Q: The target is D,D-heptose 1,7-bisphosphate phosphatase.
Target sequence: MSGIPAVFIDRDGTLSEEIGYVNHVSRFKLLEKSAAAIKKLNEANVPAVLVTNQAGVARGYFPERLIADVHVRMNELLAAGGAKLDGIYYCPHHPTAGEPPYRMDCDCRKPKTGLIDRAAAEMGLDAARSYMIGDKLSDVALAKRAGCAAGILVLTGYGRGDWEFNREREGVEPDFIAEDLLEAVDWLLKDLASRA
Starting nanobody, each chain numbered sequentially: QVQLVESGGGLVQAGGSLRLSCAASGSISSYNVMGWYRQAPGKERELVAAITGSGKTGYADSVKGRFTISRDNAKNTVYLQMNSLKPEDTAVYYCNFYVFRPRKYTIIPIDYWGKGTPVTVSS

In silico complex, binder last:
Amino acid sequence: MSGIPAVFIDRDGTLSEEIGYVNHVSRFKLLEKSAAAIKKLNEANVPAVLVTNQAGVARGYFPERLIADVHVRMNELLAAGGAKLDGIYYCPHHPTAGEPPYRMDCDCRKPKTGLIDRAAAEMGLDAARSYMIGDKLSDVALAKRAGCAAGILVLTGYGRGDWEFNREREGVEPDFIAEDLLEAVDWLLKDLASRA
Amino acid sequence: QVQLVESGGGLVQAGGSLRLSCAASGSISSYNVMGWYRQAPGKERELVAAITGSGKTGYADSVKGRFTISRDNAKNTVYLQMNSLKPEDTAVYYCNFYVFRPRKYTIIPIDYWGKGTPVTVSS
């Protein structure tokens, strides 16, 4: 049975401010338009699924339980704006940094597809009909590797610098380049409707 | 299993007040957002008010200044004080607990809904 389309969304630099490592809940802040963007997905009945690398755990910058606390804060901020995420997936690993069990060459660290694969299996999603949005060209690479309908680069966070200076090195082309998450969502909802 | 039980609805004249309450039976994760939604006949269910675990609130524009949401975490109960009621507020009011359950490398959001309590505001 085929799954439903969804939108996979990076956290840092896409949904929230990019500050390097969020090592305390007080440092987490949504970008200005993020709740509005997620609310549009909610209103369209399209699952909004967060997929994020959190290698700070492996690097020893903060404990894994901080990720849960930050994500509770994130969900509180979204809910205050009338928005709800439908799924939240993270990878706490790094292949060479830190100590076991977090030092690991895992399947889930982006641009490997494990976070998308897990979400699709658990939530009944079809990656081929789905979109990936992130602020790095490696998020666009993830979209291609997972066989997504489109990979979208946002110019918040690292996106403007990545597009300007790293596109030849990365060797991937976004299907759309958006100023922010809200523009990305507006575009993809039109694209999704055109495929019906 | 979690069940939500609303109370406090009824018939009231325009300009009047009602206080809705909703209590959860069973164990609820501390990671939640509590809220009230309403559905008038022939209309879609809409958010009225929400309150986070830290106490931050959000309101629909149509109720700002008239309705106040609050929560009692010890009793797993959410309240909606509705003042200056208008006939347009007539609806079935549903409480919602939006709960976040941590799992290995994921957080699973779960919605719990009450069965609803009718509110009728007569002109």
The structures and binding outcomes discussed here are all computed estimates; none has been measured. Does a mutant with glutamine in place of Thr52, tryptophan in place of Tyr105, proline in place of Thr106 and threonine in place of Ile107 improve binding to the target?

A: No, it is predicted to make binding much worse, so the start remains the running best. There, binder Thr52 touches the target's Glu76. Tyr105 lies against target residues Glu64, Tyr90, Pro92 and His93, with a hydrogen bond to His93. Thr106 bonds to the backbone of the target's Ile88 and touches Tyr89 and Arg118, while Ile107 covers Ala68, His71 and Ile88. Tyr105 and Ile107 also pair backbone to backbone with Tyr90 and Ile88. The mutant has no reliable modelled placement. Rigid proline between those two pairing residues may be part of the trouble.

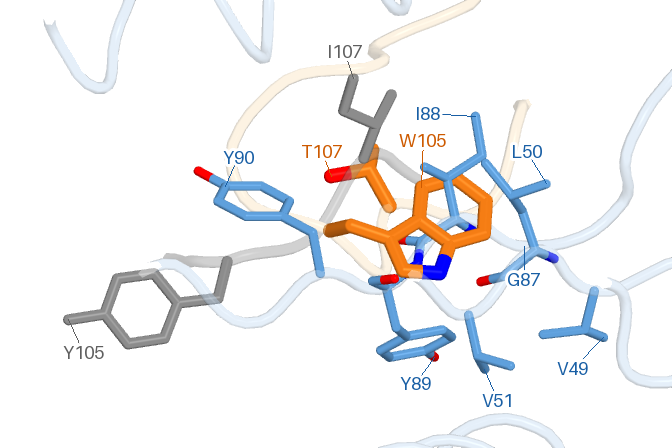
Tryptophan in place of Tyr105 and threonine in place of Ile107, laid onto the earlier design's pose, with old side chains gray, new ones orange and target residues including Ile88, Tyr89 and Tyr90 blue. Each close-up shows one of several predicted models, with close polar atoms joined by dashes; only those that persist from model to model count as bonds in the text.

Q: Say we engineered arginine in place of Lys56, methionine in place of Tyr105, valine in place of Ile107 and glycine in place of Pro109 into the binder. Gain, loss, or no real change in binding?

A: Loss, and a large one by prediction; the start stays. Lys56 already sits near the target's Arg73, a like charge that arginine would keep. Tyr105 and Ile107 make the contacts just described, and Pro109 rests on the target's Asp86 and Gly87. The model cannot place this mutant dependably. One plausible factor is that glycine has no side chain to cover Asp86 and Gly87.

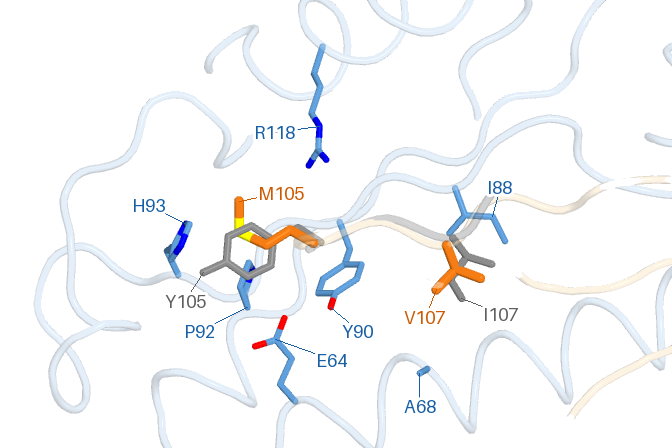
Methionine in place of Tyr105 and valine in place of Ile107, near target residues Glu64, Ile88, Tyr90 and His93.

Q: Does a mutant with asparagine in place of Tyr31, tyrosine in place of Gly53, leucine in place of Tyr98 and glycine in place of Thr106 improve complementarity at the interface with the target?

A: No, binding is predicted to worsen greatly, and the running best is unchanged. In it, Tyr31 touches the target's Val72, Gly53 only grazes Glu76, and Tyr98 covers Lys84 while bonding to the backbone of Leu85. Thr106 holds the Ile88 backbone. With all four mutations, no trustworthy pose emerges. Leucine lacks the hydroxyl that lets Tyr98 form its hydrogen bond, which may contribute.

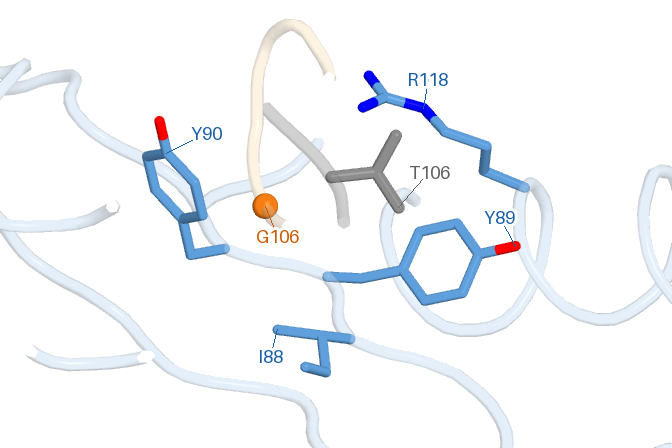
Glycine in place of Thr106, near target residues Ile88, Tyr89, Tyr90 and Arg118.

Q: Does a mutant with phenylalanine in place of Tyr31, phenylalanine in place of Asn96, tryptophan in place of Tyr98 and tryptophan in place of Asp111 improve binding to the target?

A: No, the prediction is much worse binding, so the start is kept. Three of these binder residues meet the target's Lys84: Asn96 by a hydrogen bond, Tyr98 by packing and Asp111 by a salt bridge. Tyr31 touches Val72. The mutant's position on the target is left unresolved. Uncharged tryptophan cannot replace Asp111's salt bridge, a likely but unisolated cost.

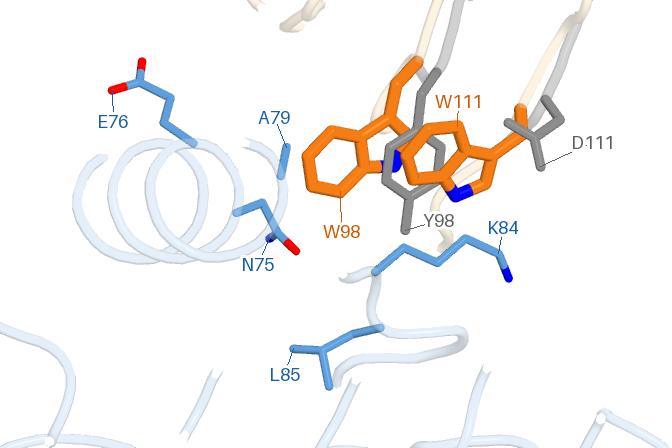
Tryptophan in place of Tyr98 and of Asp111, near target residues Asn75, Glu76, Lys84 and Leu85.

Q: Say we engineered alanine in place of Thr106 into the binder. Gain, loss, or no real change in binding?

A: Gain, and a large one by prediction. This mutant becomes the running best, so Ala106 is carried forward. Threonine's hydrogen bond to the Ile88 backbone and its contact with the target's Arg118 both go, yet alanine still rests on Tyr89. Nearby, binder Ile108 now touches Tyr89 too, while Tyr105 loses its hydrogen bond to His93. The contact list alone doesn't account for so large a gain; a small, nonpolar side chain may simply suit the space beside Tyr89.

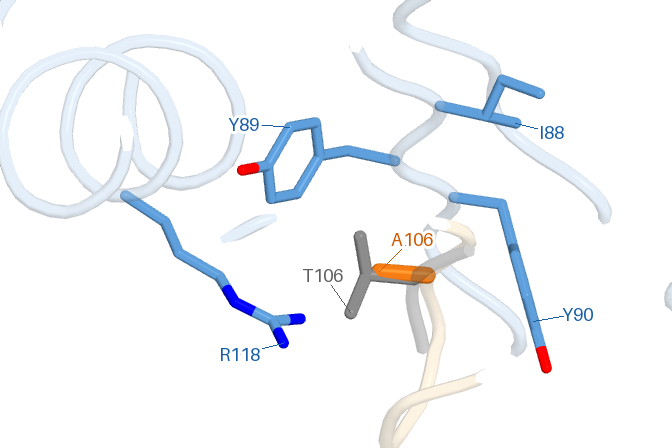
Alanine in place of Thr106, near target residues Ile88, Tyr89, Tyr90 and Arg118.

Q: Does glutamate in place of Ile107 improve complementarity at the interface with the target?

A: No, binding is predicted to worsen greatly; Ile107 stays. In the running best it covers the target's His71 and Ile88 and pairs with Ile88 through its backbone. Glutamate keeps all of that and adds a hydrogen bond to His71. Elsewhere, though, binder Val33 loses Glu76, Tyr98 loses Ala79 and Phe100 loses Val72. A likely reason is the cost of putting a charge where a greasy side chain sat, at least with the rest of the loop unchanged.

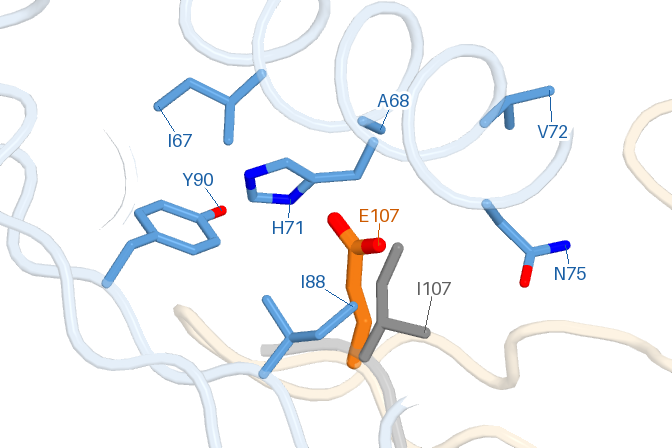
Glutamate in place of Ile107, near target residues Ala68, His71, Ile88 and Tyr90.

Q: Does a mutant with proline in place of Lys104, glutamate in place of Ile107, arginine in place of Ile108 and leucine in place of Pro109 improve binding to the target?

A: Yes, binding is predicted to be plainly better, and all four mutations join Ala106 in the running best. Pro104 keeps the backbone hydrogen bond Lys104 made to the target's Arg118. Glu107 keeps its pairing and contact with Ile88 but leaves His71. Ile108 had touched Tyr89; Arg108 instead bonds to the backbone of Glu122 and covers Met123. Pro109 had touched Asp86; Leu109 covers Lys84 as well and pairs with Asp86 through its backbone. Ser54 gains a hydrogen bond to Glu76, while Val33, Tyr37 and Tyr98 each lose a contact. The new reach of Arg108 and Leu109 may outweigh those losses, but the four mutations are not separated here.

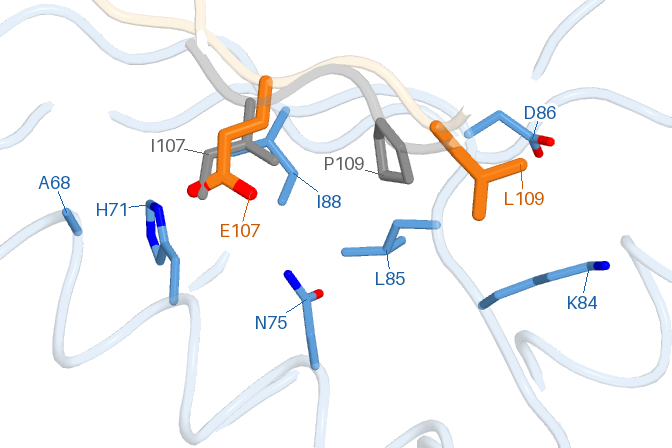
Glutamate in place of Ile107 and leucine in place of Pro109, near target residues His71, Lys84, Asp86 and Ile88.

Q: Say we engineered isoleucine in place of Val33, arginine in place of Gly58, histidine in place of Arg108 and methionine in place of Leu109 into the binder. Gain, loss, or no real change in binding?

A: Loss, a plain one by prediction, so none is kept. Val33 had rested on the target's Ala79; Ile33 only skims that area. Gly58 had grazed Ala80, whereas Arg58 covers it and bonds to its backbone. His108 bonds to Tyr89 and Glu122 in place of arginine's hold on the Glu122 backbone and Met123. Met109 leaves Lys84 but spreads over Leu85 to Ile88, keeping its pairing with Asp86. Ser54 loses Glu76 and framework Leu47 loses Gly82. With so many local gains, the contacts don't clearly explain the result.

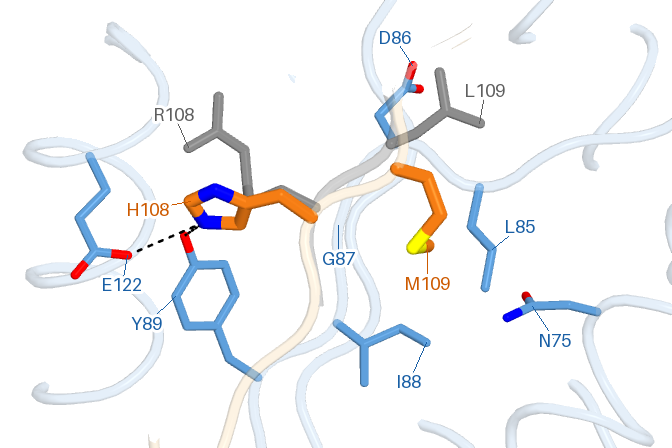
Methionine in place of Leu109 and histidine in place of Arg108, near target residues Asp86, Ile88, Tyr89 and Glu122.

Q: Does a mutant with tryptophan in place of Phe100, methionine in place of Tyr105, leucine in place of Ala106 and asparagine in place of Asp111 improve complementarity at the interface with the target?

A: No, binding is predicted to worsen greatly, and the running best stands. In it, Phe100 touches the target's Asn75, Tyr105 covers Glu64, Tyr90, Pro92 and His93, Ala106 sits on Tyr89, and Asp111 holds Lys84 by a salt bridge. The mutant finds no dependable pose. Asparagine is polar but uncharged, so losing that salt bridge is one possible cause among four mutations.

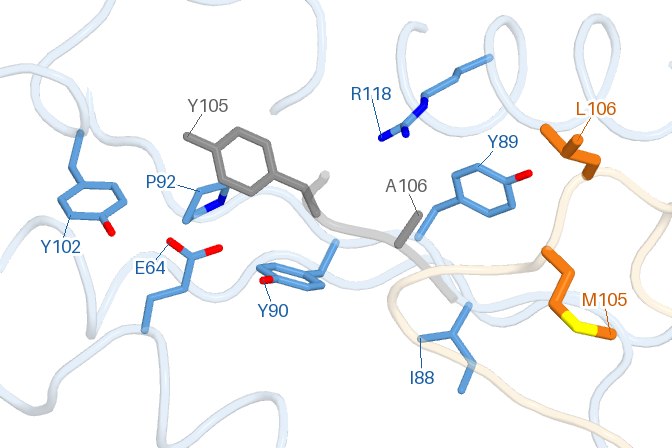
Methionine in place of Tyr105 and leucine in place of Ala106, laid onto the earlier design's pose near target residues Glu64, Tyr89, Tyr90 and Pro92.

Q: Does a mutant with valine in place of Ala50, arginine in place of Thr52, arginine in place of Lys56 and proline in place of Arg103 improve binding to the target?

A: No, much worse binding is predicted, and nothing is carried forward. Ala50 skims the target's Ala79, Thr52 touches Glu76, and Lys56 covers Ala80 despite lying near Arg73. Arg103 is close to Arg118, a like charge, but forms a salt bridge with Glu122. The modelled mutant has no settled position. Proline cannot supply Arg103's charge for Glu122, which may be one cost.

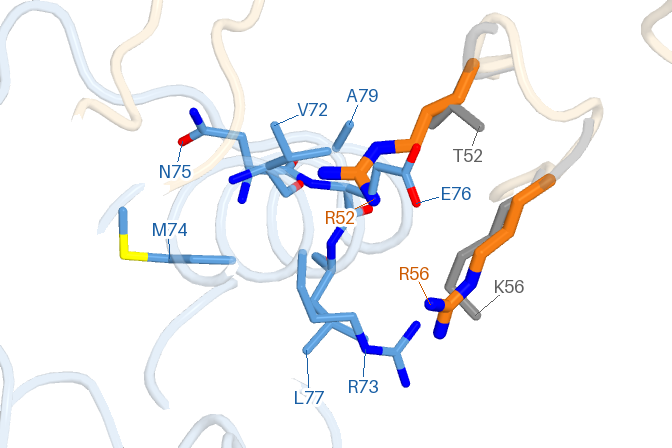
Arginine in place of Lys56 and of Thr52, laid onto the earlier design's pose near target residues Arg73, Asn75, Glu76 and Ala79.

Q: Say we engineered arginine in place of Gly58, arginine in place of Tyr98, glutamine in place of Glu107 and glycine in place of Arg108 into the binder. Gain, loss, or no real change in binding?

A: Loss, predicted to be large; the running best holds. The binder shifts on the target. Arg58 covers Ala80 but comes near the target's Lys39, and Arg98 replaces tyrosine's packing on Lys84 with a like charge beside it. Gln107 keeps the Ile88 pairing and gains His71 and Tyr90, while Gly108 loses both Glu122 and Met123. Asn96 also gives up its hydrogen bond to Lys84. Repulsion between the new arginines and those lysines is a reasonable suspect.

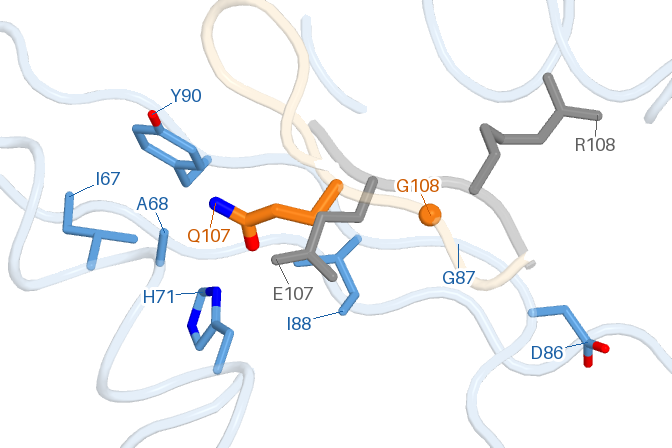
Glutamine in place of Glu107 and glycine in place of Arg108, near target residues His71, Asp86, Ile88 and Tyr90.

Q: Does a mutant with methionine in place of Tyr98, isoleucine in place of Phe100, glutamine in place of Tyr105 and glycine in place of Ala106 improve complementarity at the interface with the target?

A: No, binding is predicted to worsen greatly, so the running best is kept. Met98 has no lasting contact where Tyr98 covered the target's Lys84. Ile100 keeps Asn75 and adds Val72. Gln105 keeps the Tyr90 pairing, bonds to that residue's backbone and still touches Pro92, but leaves Glu64 and His93. Gly106 merely skims Tyr89. Hydrogen bonds from Ser54 to Glu76 and from Asn96 to Lys84 also disappear. The lost aromatic cover on Lys84 may matter, though no single mutation can be blamed.

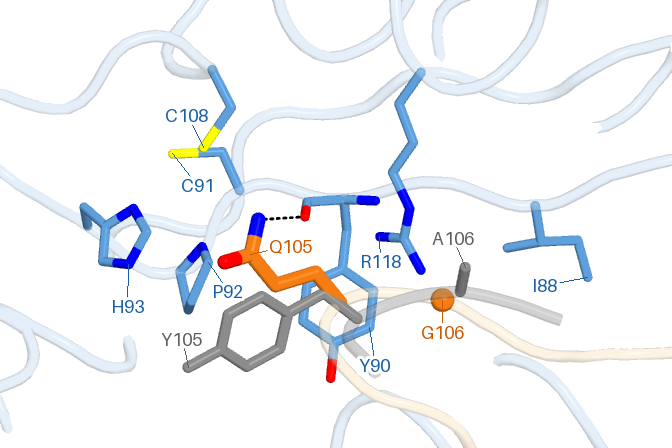
Glutamine in place of Tyr105 and glycine in place of Ala106, near target residues Ile88, Tyr90, Pro92 and Arg118.

Q: Does a mutant with lysine in place of Val33, isoleucine in place of Thr52, lysine in place of Arg108 and lysine in place of Leu109 improve binding to the target?

A: No, it is predicted to bind much worse, and the running best remains. There, Val33 rests on the target's Ala79, Thr52 on Glu76, Arg108 on Met123 with a bond to the Glu122 backbone, and Leu109 on Lys84 and Asp86. The model offers no credible pose for the mutant. Lysine at 109 would bring a like charge towards Lys84, a possible contributor.

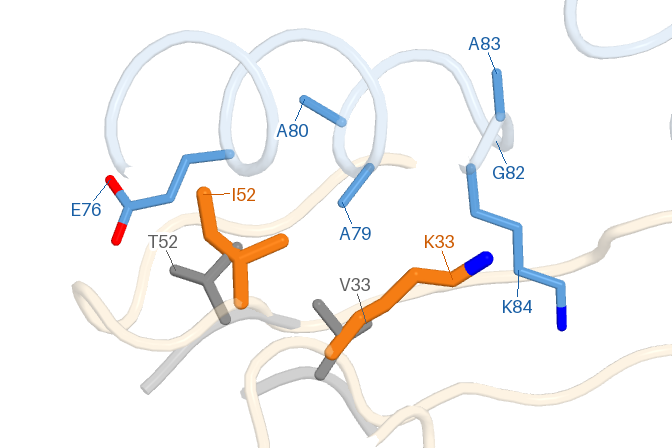
Isoleucine in place of Thr52 and lysine in place of Val33, laid onto the earlier design's pose near target residues Glu76, Ala79, Ala80 and Lys84.

Q: Say we engineered tyrosine in place of Val33, tyrosine in place of Ser54, glutamate in place of Arg103 and glutamate in place of Pro104 into the binder. Gain, loss, or no real change in binding?

A: Loss, again large by prediction, and no mutation is kept. The running best has Val33 on the target's Ala79, Ser54 bonded to Glu76, Arg103 in its salt bridge with Glu122, and Pro104 bonded through its backbone to Arg118. The mutant cannot be placed with confidence. Glutamate at 103 would turn an attraction to Glu122 into a repulsion, which may help explain the loss.

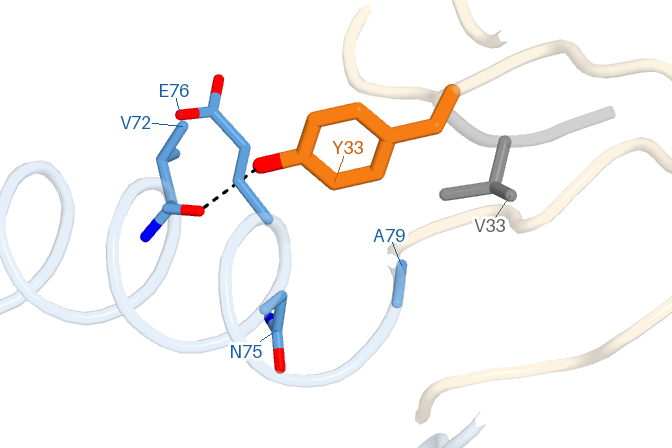
Tyrosine in place of Val33, near target residues Val72, Asn75, Glu76 and Ala79.

Q: Does leucine in place of Arg108 improve complementarity at the interface with the target?

A: No, binding is predicted to worsen greatly, so Arg108 stays. Leucine still covers the target's Met123 but loses the hydrogen bond to the Glu122 backbone. Tyr98 gains a bond to the Leu85 backbone, Phe100 touches Val72, and Leu109 trades Lys84 for Gly87. Because this mutation stands alone, the loss can be traced to it: leucine's nonpolar side chain cannot make arginine's hydrogen bond, the likeliest reason.

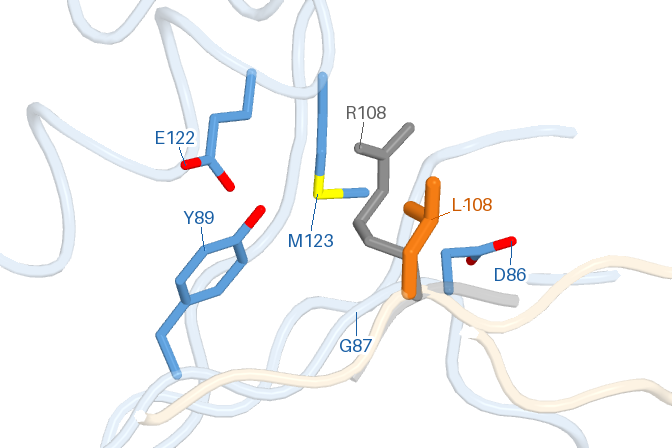
Leucine in place of Arg108, near target residues Gly87, Tyr89, Glu122 and Met123.

Q: Does a mutant with valine in place of Ser54, lysine in place of Arg103, aspartate in place of Glu107 and tryptophan in place of Asp111 improve binding to the target?

A: No, the prediction is much worse binding; the running best is unchanged. In it, Ser54 bonds to the target's Glu76, Arg103 pairs with Glu122, Glu107 pairs with and covers Ile88, and Asp111 pairs with Lys84. Lysine and aspartate preserve charge at their positions, yet the mutant has no convincing pose. Valine cannot make Ser54's hydrogen bond, which may be one of several costs.

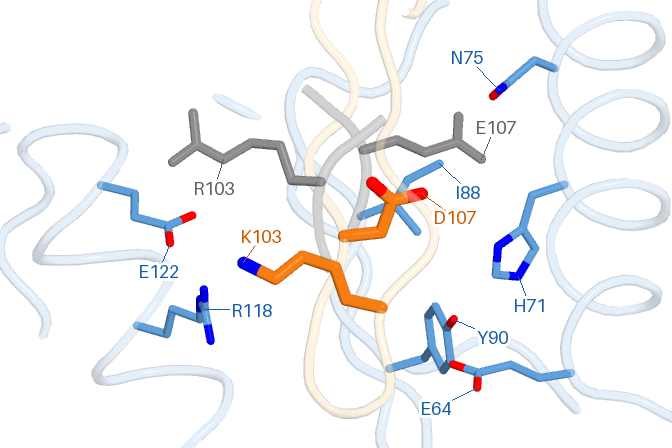
Aspartate in place of Glu107 and lysine in place of Arg103, near target residues His71, Ile88, Arg118 and Glu122.

Q: Say we engineered asparagine in place of Gly58 into the binder. Gain, loss, or no real change in binding?

A: Loss, and a large one by prediction, so Gly58 stays. Glycine only grazes the target's Ala80, whereas asparagine covers Ala80 and Gly81. Tyr98 also gains a bond to the Leu85 backbone, and Leu109 reaches Gly87 and Ile88. Against that, Ser54 loses its hydrogen bond to Glu76 and Leu109 leaves Lys84. Those losses may outweigh the local gain, but the contacts don't settle it.

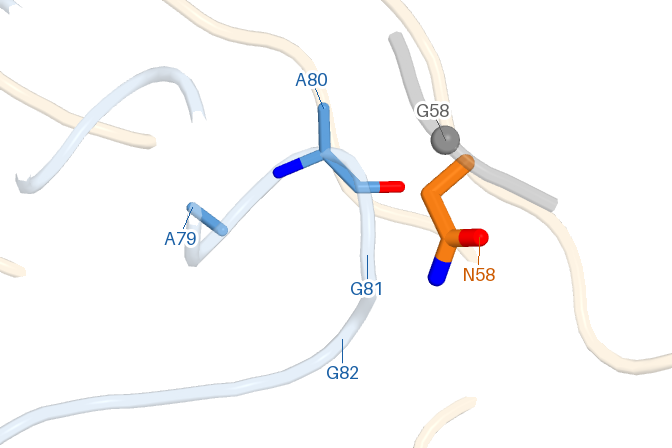
Asparagine in place of Gly58, near target residues Ala79, Ala80, Gly81 and Gly82.

Q: Does a mutant with arginine in place of Gly53, asparagine in place of Gly58, tyrosine in place of Phe100 and glycine in place of Tyr105 improve complementarity at the interface with the target?

A: Yes, binding is predicted to improve plainly, and all four mutations enter the running best. Arg53 just grazes the target's Glu76. Asn58 now bonds to the Ala80 backbone and covers Ala80 and Gly82. Tyr100 keeps Asn75, adds Ile88 and bonds to the Leu85 backbone. Gly105 gives up tyrosine's packing on Glu64, Tyr90, Pro92 and His93 but keeps the backbone pairing with Tyr90. Asn96 loses Lys84. The new polar contacts of Asn58 and Tyr100 may pay for what is lost, though the mutations' shares are unknown.

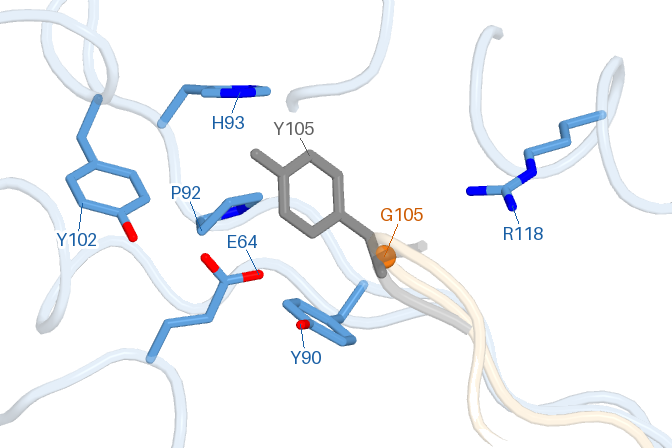
Glycine in place of Tyr105, near target residues Glu64, Tyr90, Pro92 and His93.

Q: Which design ends up best, and what does this target want from a binder?

A: The last mutant is the overall best, with predicted binding far better than the start's.
Final nanobody: QVQLVESGGGLVQAGGSLRLSCAASGSISSYNVMGWYRQAPGKERELVAAITRSGKTNYADSVKGRFTISRDNAKNTVYLQMNSLKPEDTAVYYCNFYVYRPRPGAERLIDYWGKGTPVTVSS

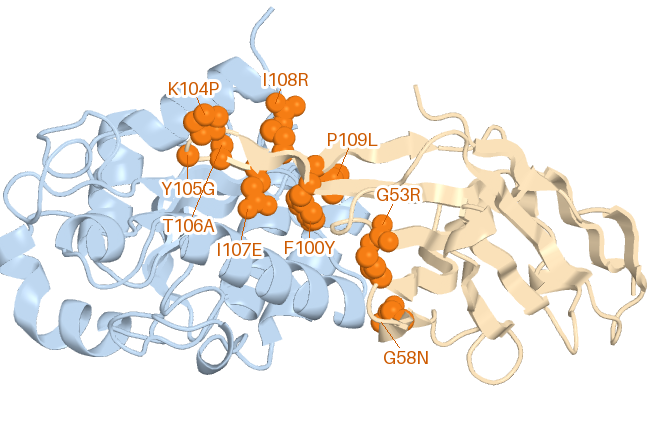
The whole final complex, with the target pale blue, the binder pale orange and the side chains that differ from the start shown as orange spheres.

The predictions favor a third loop whose backbone pairs with the target's Tyr90, Ile88 and Asp86 from binder positions 105, 107 and 109. Position 106 favors small, nonpolar alanine beside Tyr89, the clearest single gain. Position 108 favors arginine, bonded to the Glu122 backbone; leucine alone there is costly. Arg103 pairs with Glu122 and Asp111 with Lys84, and every mutant that changes either is predicted to do worse, though always in company. Tyr98 over Lys84 has the same record. Leucine suits 109 and tyrosine suits 100 in the best design, without separate proof.

In the second loop, small polar Thr52 and Ser54 serve Glu76. Context matters too: Glu107 and Asn58 each fail alone but belong to improved combinations, and glycine is tolerated at 105 where the backbone pairing survives. The predictions advise against adding positive charge near Lys84, removing the charges that pair with Glu122 and Lys84, and judging a mutation by its contact count alone.